The starting design is an antibody Fv directed at a protein of the GYD domain superfamily. Residues are numbered sequentially along each chain, not by an antibody numbering scheme.

Target: MGTYVILSTLTDEGRKTIKEKPSRILEVNKELEKMGVKVKEQYALLGPYDFVSIVDAKDNETIMKMSVELGSRGSVQLLTLAGLPVADFVKKIK

Starting design: VH: EVQLVESGGGLVQPGGSLRLSCEASEINSRNIYMNWVRQAPGKGLEWVSIILSFDFTDYADSVKGRFTISRDNSKNTMYLQMNSLRAEDTAVYYCARQPYLTGFNFWGQGTLVTVSS VL: QSVLTQPPSVSAAPGQKVTISCSGSSSNIGALLISWYQQLPGTAPKLLIYDDDNRPSGIPDRFSGSKSGTSATLGITGLQTGDEADYYCGTLFTDDDAGVFGGGTKLTVL

Backbone model:
Amino acid sequence: MGTYVILSTLTDEGRKTIKEKPSRILEVNKELEKMGVKVKEQYALLGPYDFVSIVDAKDNETIMKMSVELGSRGSVQLLTLAGLPVADFVKKIK
Amino acid sequence: EVQLVESGGGLVQPGGSLRLSCEASEINSRNIYMNWVRQAPGKGLEWVSIILSFDFTDYADSVKGRFTISRDNSKNTMYLQMNSLRAEDTAVYYCARQPYLTGFNFWGQGTLVTVSS
Amino acid sequence: QSVLTQPPSVSAAPGQKVTISCSGSSSNIGALLISWYQQLPGTAPKLLIYDDDNRPSGIPDRFSGSKSGTSATLGITGLQTGDEADYYCGTLFTDDDAGVFGGGTKLTVL
Repeated sequence: MGTYVILSTLTDEGRKTIKEKPSRILEVNKELEKMGVKVKEQYALLGPYDFVSIVDAKDNETIMKMSVELGSRGSVQLLTLAGLPVADFVKKIK
Repeated sequence: EVQLVESGGGLVQPGGSLRLSCEASEINSRNIYMNWVRQAPGKGLEWVSIILSFDFTDYADSVKGRFTISRDNSKNTMYLQMNSLRAEDTAVYYCARQPYLTGFNFWGQGTLVTVSS
Repeated sequence: QSVLTQPPSVSAAPGQKVTISCSGSSSNIGALLISWYQQLPGTAPKLLIYDDDNRPSGIPDRFSGSKSGTSATLGITGLQTGDEADYYCGTLFTDDDAGVFGGGTKLTVL
């Protein structure tokens, strides 16, 4: 089980969808859970990215499958960072 | 045009097994999810199972552990293996196509499963 | 038991308007997109409305969908005898299931 930080940028098509049907974001979160990607926290952002999502997934392969699926829709581009909670990082470095 | 044809229904005793098939004219898209939905005689629609991209699957609690959804893309066919059948599984079973943005947009005509002594 | 509640039946005369309600909670209707299905007698269901208010190609504009709070509504104007059917609301991808349907509403055209 791993922790991932996903920074999302909406495409023009994604912005149209969000303007018309903003609850699509929440529907997609539930869909991702069926693909093994659990959204723990999510924020809409100002700046160069539109959303940040903190997710748990079994492994990199699961995240890669999710990324291909979402990216193929043309609504969003993803930048994904693998991570550890800081408390866990501190334990492992000691 | 997408066409979906179910087969494999029939009469079976409680505790028995059946395998349903759903043939589709085109199921090569990975953005298309396939579902089984059932309807008991005189009753409403009940979602049963989904197979997503990369063969992720999910099931209604009432069938979990007894039913298995699978897919053979080389044959454009989805399957529902139904084991340990019960009288309450008696229904018309539909396969239904779900593209990302449009609910269940195509349905087969259904295949009847009757579980009776 | 469905978590989406529909009246068991509605009726109206040809040419009139009817609405069919679908009531739920903030976690399903309030948070998710609603679809509507028509099932003519002896046939498979057919998608009428998706994403709360969008019509697929081939569905006449006398069918409409709307949503407010925890309630969704299918509207049918200019009723025809061929509209006599069962109507289901539904959602995709709840916490538990990849699909949920209301109990269905039988429309009788008198």

Every reported effect rests on how a structure prediction model rates the interface, so structures and outcomes alike are computed, not measured.

The Fv lies across two helical stretches of the target, one from S23 to M35 and the other from K65 to R73. Heavy Y33 spans them, hydrogen bonding to target E31, E69 and R73, while heavy F54 and F56 rest on a patch formed by target M35, K65 and V68. The light chain follows the first stretch, where light F93 lies against target K30, E31 and K34. Aspartates from both chains pair with target K21, R24, K30 and K34. Each round edits the incumbent, the best design so far, and is judged against it.

Round 1 tries heavy R30E + heavy N31D, and predicted affinity falls steeply. In CDR-H1, heavy R30 has no lasting target contact and heavy N31 hydrogen bonds to target S72. The variant cannot be placed reliably, so its contacts are unknown. Added negative charge near target E69 is one possible cause.

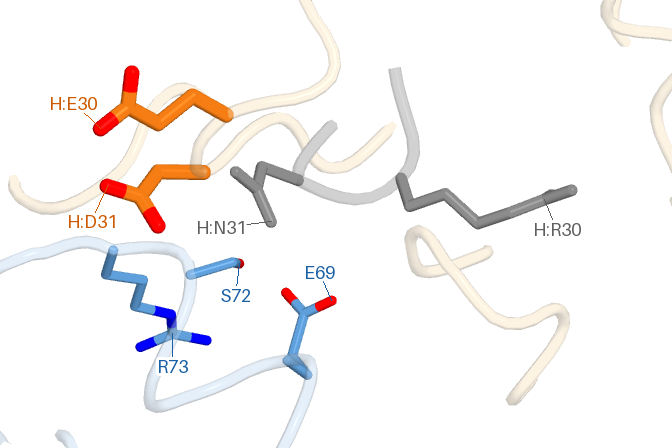
Heavy R30E + heavy N31D near target E69, S72 and R73, with old side chains in gray, new ones in orange and target residues in blue. The close-ups each come from a single predicted structure, whose polar contacts are dashed; the text goes by what most predictions agree on, which may be fewer bonds.

In round 2, heavy Y33K + light A31H gives a predicted loss. The lysine forms a salt bridge with target E31, but gives up the tyrosine's hydrogen bonds and brings positive charge close to target R73. The histidine, in CDR-L1, settles against target L26, which alanine only grazes. A neutral hydroxyl probably suits the mixed charges around heavy position 33 better than a cation does.

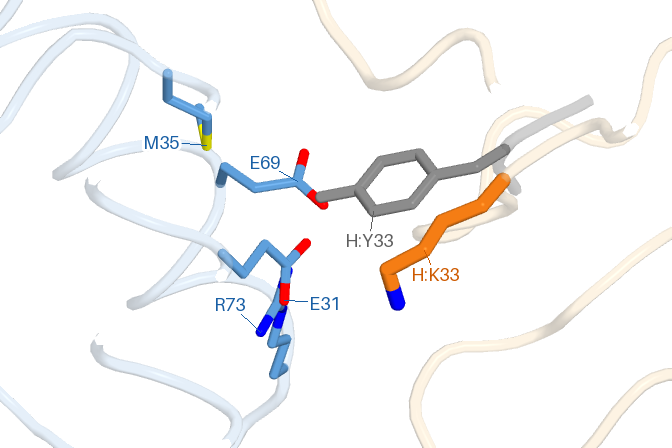
Heavy Y33K with target E31, M35, E69 and R73.

Heavy F56W + light D51E, in round 3, is predicted to impair binding. The larger CDR-H2 ring covers the same target residues, M35 and K65, while neighbouring heavy F54 loses target V68. In CDR-L2, the longer acid keeps its salt bridge to target R24 but loses both the packing and the backbone hydrogen bond with target K21. Either enlargement may disturb a close fit.

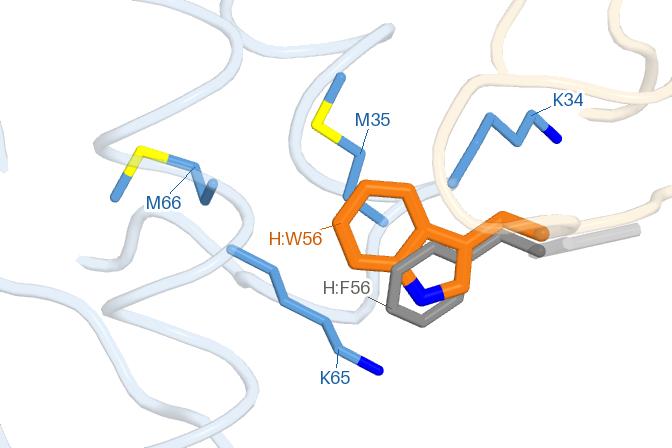
Heavy F56W with target K34, M35, K65 and M66.

With heavy Y100R + light D97N in round 4, predicted binding is essentially unchanged. The CDR-H3 tyrosine lies against target V28 and R73, and arginine retains only R73, despite their like charges. Light position 97 just brushes target K34 with either side chain. Heavy L101 gains contact with target E31 and heavy N31 loses its hydrogen bond, so gains and losses may cancel.

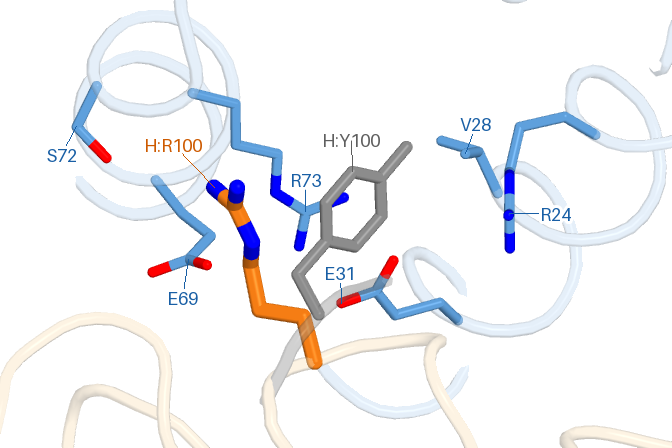
Heavy Y100R with target R24, V28, E31, E69, S72 and R73.

Round 5 makes the single edit heavy N105Q, and predicted affinity holds level. Neither amide makes a lasting target contact from this part of CDR-H3, which presumably explains why the extra length matters so little.

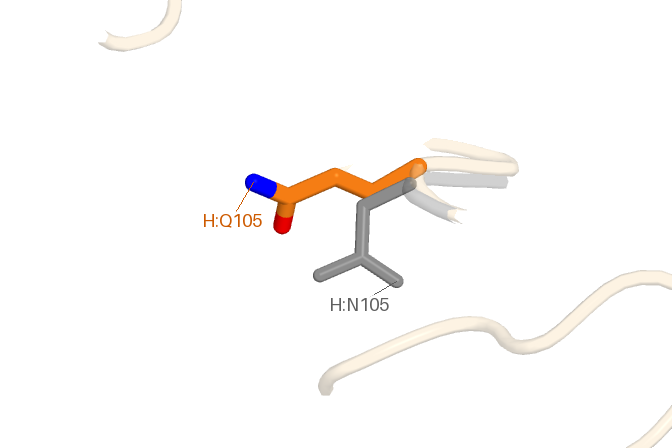
Heavy N105Q, with no target residue near enough to draw.

In round 6, heavy R30K + heavy I32T + light L92K raises predicted affinity. In CDR-L3, the leucine only skims target E27, whereas lysine lies along it and forms a salt bridge, although target R24 is also close. Heavy K30 grazes target S72, and heavy position 32 stays out of contact. Elsewhere, heavy L52 reaches target M35, and light L33 and D51 approach target E27, the latter with like charge. The new ion pair is the most visible explanation, but it is not tested alone. All three edits pass into the new incumbent.

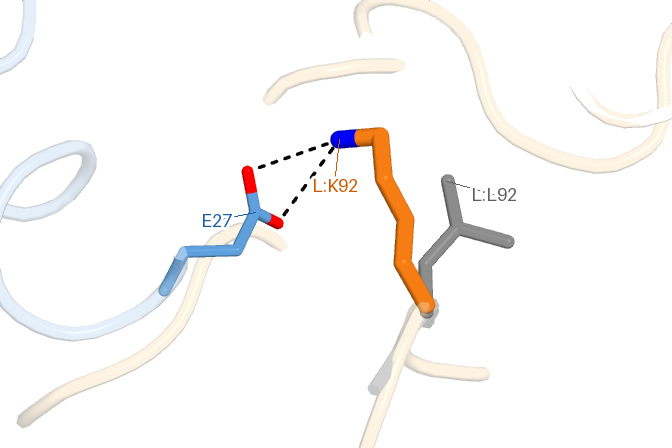
Light L92K with target E27.

Round 7 introduces heavy Y33W + light D97E, and predicted binding is reduced. Tryptophan still rests on target E31 but makes none of the hydrogen bonds that tyrosine makes to target E31, E69 and R73. Light E97 drops an already marginal contact with target K34, and heavy N31, L52 and D58 each lose an interaction. Together with round 2, this suggests that the hydroxyl and its placement matter at heavy position 33.

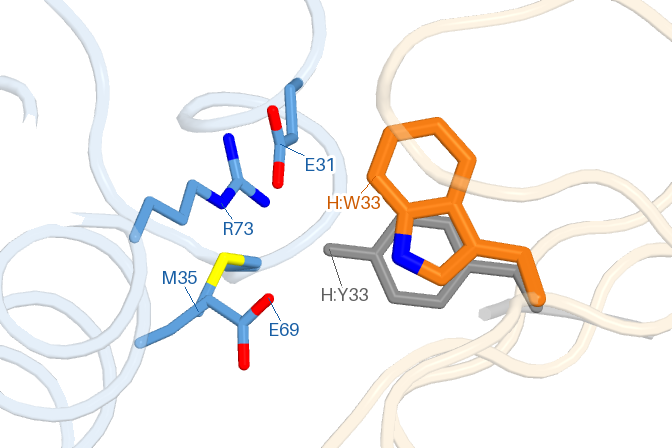
Heavy Y33W with target E31, M35, E69 and R73.

Heavy L52M + light A31Q brings a predicted gain in round 8. The CDR-H2 methionine touches target K34 and M35, as leucine does, though its flexible chain may fit them more closely. Glutamine turns a glancing contact into packing against target L26. Light D51 also escapes its proximity to target E27, while light L33 loses contact with that residue. The two edits cannot be credited separately, and both are carried forward.

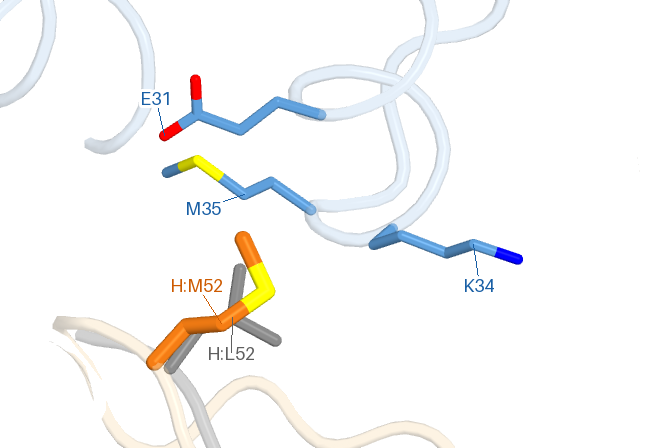
Heavy L52M with target E31, K34 and M35.

In round 9, light G30F leaves predicted binding about the same. This CDR-L1 position hydrogen bonds to target S23 through its backbone, which phenylalanine does as well as glycine. The ring finds no partner, and the incumbent keeps glycine.

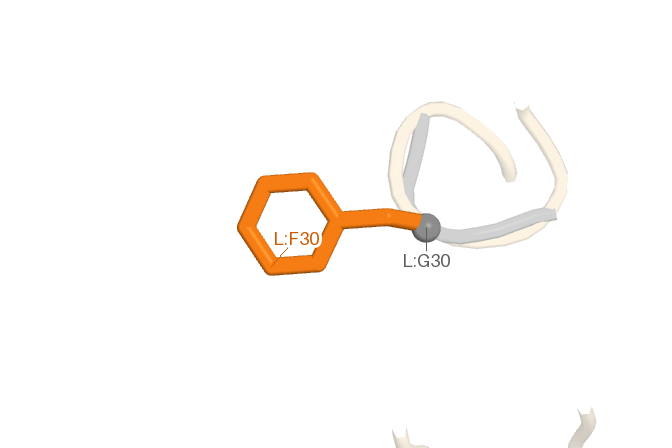
Light G30F, with no target residue near enough to draw.

Round 10 combines heavy F54Y + light Q31W + light D95Q, for a large predicted loss. In the incumbent, heavy F54 lies on target K65 and V68, light Q31 on target L26, and light D95 pairs with target K30. The edits add a hydroxyl, add bulk and remove a charge, respectively. No dependable pose emerges, so the contacts cannot show which matters most.

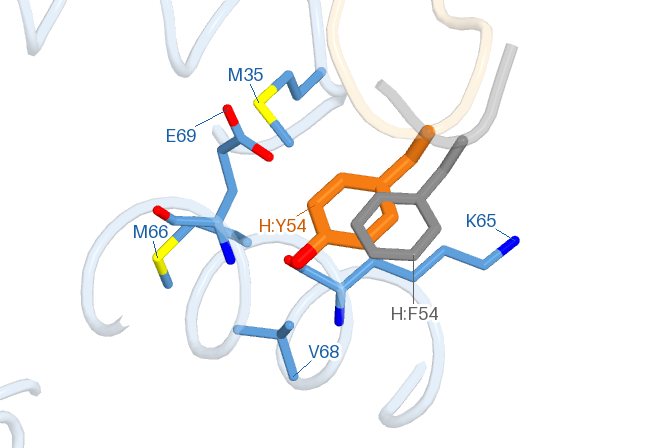
Heavy F54Y, laid onto the earlier design's pose, with target K65, V68, E69, M35 and M66.

In round 11, heavy F54Y + heavy Y100L lowers predicted affinity. Tyrosine at heavy position 54 keeps target K65 but loses V68, while leucine at heavy position 100 still lies against target R73. Backbone hydrogen bonds from heavy L101 to target R24 and from light D96 to target K34 also disappear. The added hydroxyl may suit the nonpolar valine poorly, although the leucine could contribute too.

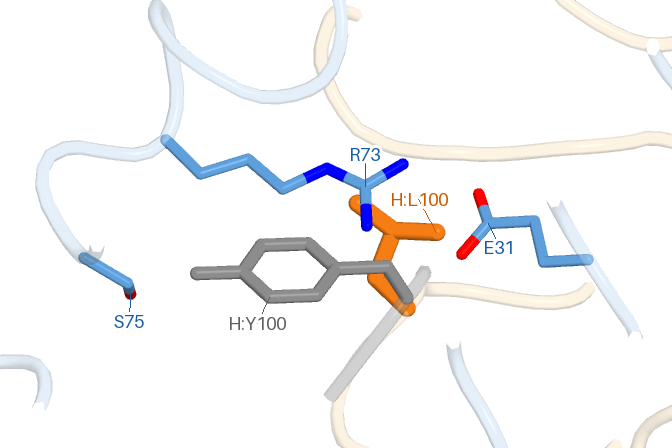
Heavy Y100L with target E31, R73 and S75.

Heavy D58S + heavy Y100F + heavy L101D, in round 12, has little effect on predicted binding. In CDR-H2, serine replaces the salt bridge to target K34 with a hydrogen bond and preserves the packing. Phenylalanine keeps the contact with target R73, suggesting that the hydroxyl at heavy position 100 is dispensable. Heavy D101 loses the backbone hydrogen bond to target R24 and only brushes it, without forming a salt bridge.

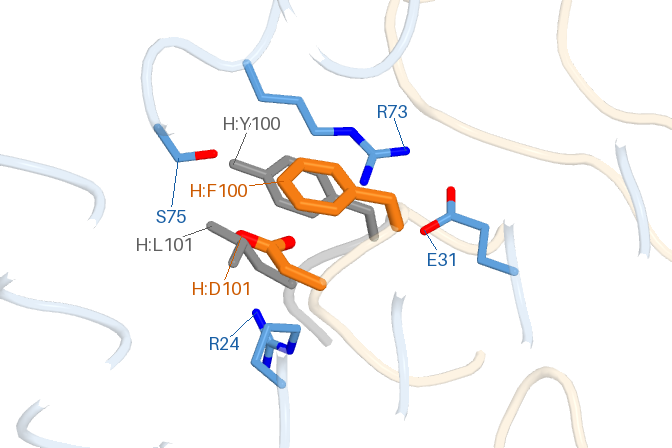
Heavy Y100F + heavy L101D with target R24, E31, R73 and S75.

Round 13 tests heavy F54E alone, and predicted affinity falls sharply. The ring's packing on target K65 and V68 vanishes, and glutamate makes no lasting contact in its place. Heavy Y33 and S53 both lose their hydrogen bonds to target E69. Heavy D55 picks up a salt bridge to target K65 and heavy F56 reaches target M66, but these do not compensate. The site apparently needs a nonpolar surface against the valine and the lysine's hydrocarbon stem, consistent with both rounds involving tyrosine here.

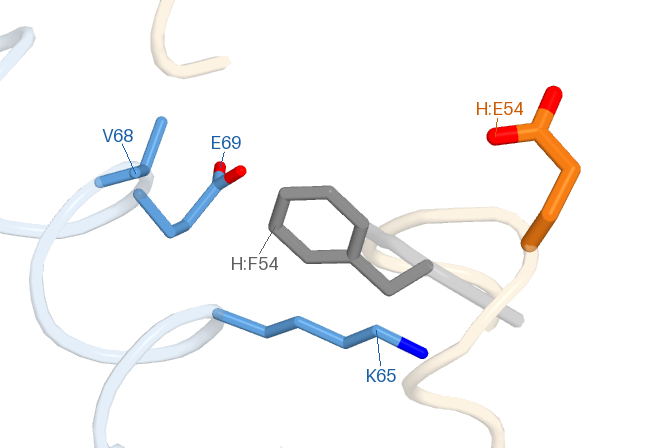
Heavy F54E with target K65, V68 and E69.

In round 14, light F93E + light D95N is predicted to impair binding severely. The CDR-L3 phenylalanine spreads across target E27, K30, E31 and K34, whereas glutamate keeps only K30. It forms a salt bridge there, but light N95 gives one up with the same lysine. Light L32 and L33 gain contact with target E27 as contacts with target R24 are lost. Moving the ion pair at the expense of broad aromatic packing seems a poor exchange.

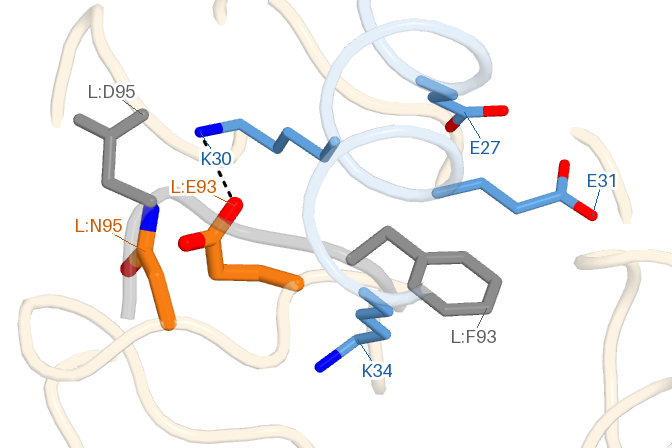
Light F93E + light D95N with target E27, K30, E31 and K34.

Round 15 pairs heavy Y33E + light F93P, and predicted binding is greatly reduced. Both edits remove rings that lie against target E31, and the variant has no reliable pose. A carboxylate near target E31 and E69 would probably be repelled, while proline is unlikely to cover as much of the helix as phenylalanine does.

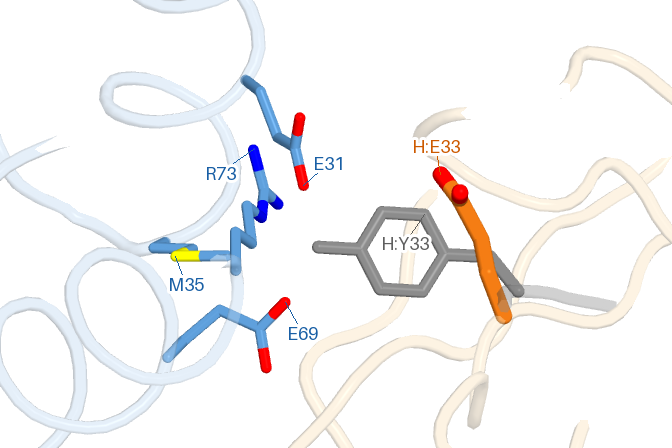
Heavy Y33E with target E31, M35, E69 and R73.

With heavy L101P in round 16, predicted binding is improved. The leucine's backbone hydrogen bond to target R24 is lost and proline only grazes that residue, but neighbouring heavy Y100 now packs against it. Proline restricts the backbone and may hold CDR-H3 in a favorable shape. That would fit the lack of gain with aspartate in round 12, though the contacts alone do not establish it. The edit joins the incumbent.

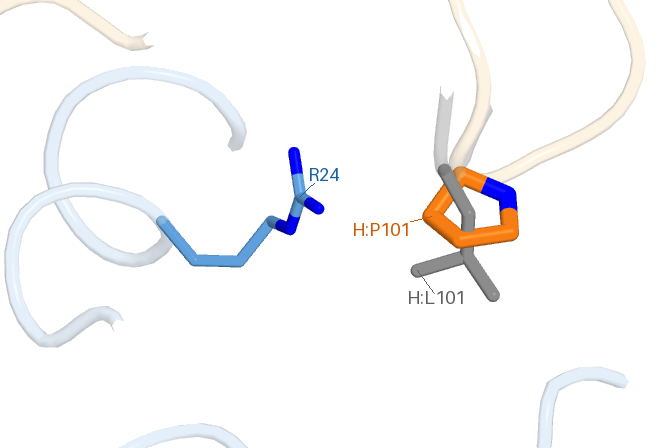
Heavy L101P with target R24.

In round 17, heavy P101A + light L33G + light D95R produces a large predicted loss. Alanine makes no lasting contact, and heavy Y100 loses target R24. Glycine strips away the CDR-L1 leucine's packing on target K21, S23 and R24, offering only a backbone hydrogen bond to target E27. Arginine turns the salt bridge with target K30 into a meeting of like charges. Any of the three could contribute.

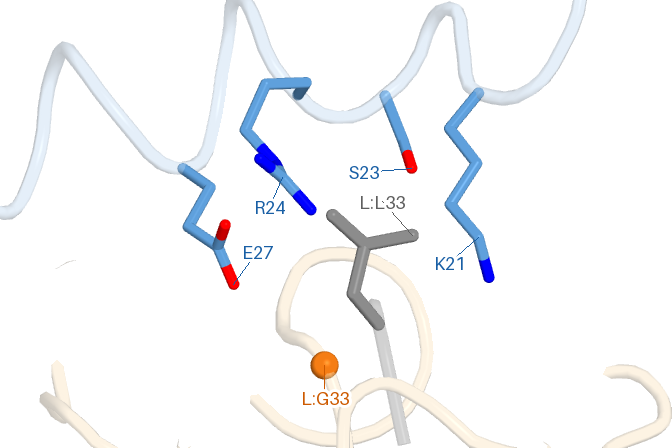
Light L33G with target K21, S23, R24 and E27.

Round 18 makes the edit light D96E, and predicted affinity is about unchanged. The backbone hydrogen bond from this CDR-L3 position to target K34 disappears, but light T94 forms a hydrogen bond to the same lysine. Other contacts shift, including the loss of heavy Y100 on target R24, so the interface seems able to absorb small rearrangements.

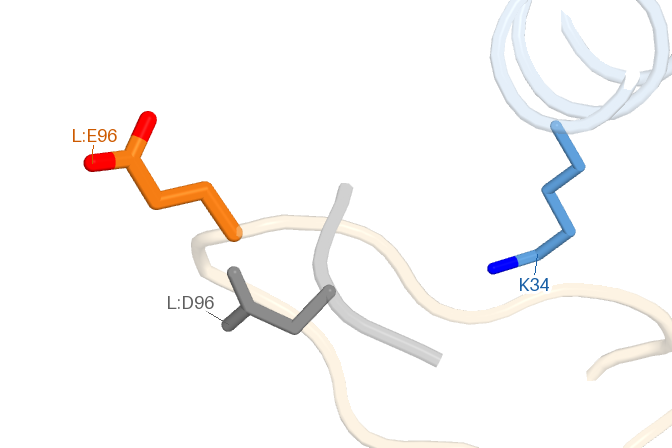
Light D96E with target K34.

The best design is the incumbent from round 16, carrying heavy R30K + heavy I32T + heavy L52M + heavy L101P + light A31Q + light L92K. Its predicted binding is greatly improved over the start, and its interface is modelled with confidence.

Final design: VH: EVQLVESGGGLVQPGGSLRLSCEASEINSKNTYMNWVRQAPGKGLEWVSIIMSFDFTDYADSVKGRFTISRDNSKNTMYLQMNSLRAEDTAVYYCARQPYPTGFNFWGQGTLVTVSS VL: QSVLTQPPSVSAAPGQKVTISCSGSSSNIGQLLISWYQQLPGTAPKLLIYDDDNRPSGIPDRFSGSKSGTSATLGITGLQTGDEADYYCGTKFTDDDAGVFGGGTKLTVL

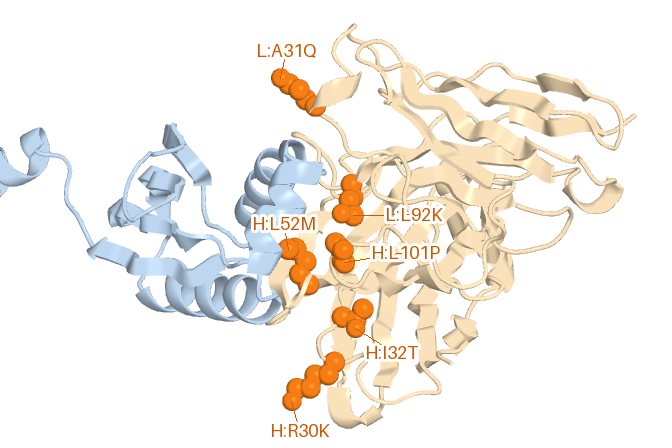
The whole final complex, with the target in pale blue, the binder in pale orange and side chains that differ from the start as orange spheres.

For this target, the predictions favor an aromatic core bordered by matched charges. The core consists of tyrosine at heavy 33, hydrogen bonding among target E31 and R73 and lying against E69; phenylalanines at heavy 54 and 56 on target M35, K65 and V68; and phenylalanine at light 93 across target E27 to K34. Around it, they favor aspartates at light 51, 53 and 95 facing target K21, R24 and K30, leucine at light 33 against target K21 to R24, and lysine at light 92 facing target E27. Methionine at heavy 52 and glutamine at light 31 are favored as a pair, and proline at heavy 101 on its own evidence. Heavy 58, 100 and 105 and light 30 and 96 appear to tolerate some substitution.

The predictions argue most directly against an acid at heavy 54. They also disfavor replacing heavy Y33 or light F93, neutralizing or reversing light D95, adding acids at heavy 30 and 31, and enlarging residues that already fit, although these changes are only seen in combination. A new salt bridge is favored where it adds to the packing, and not where it costs an aromatic contact.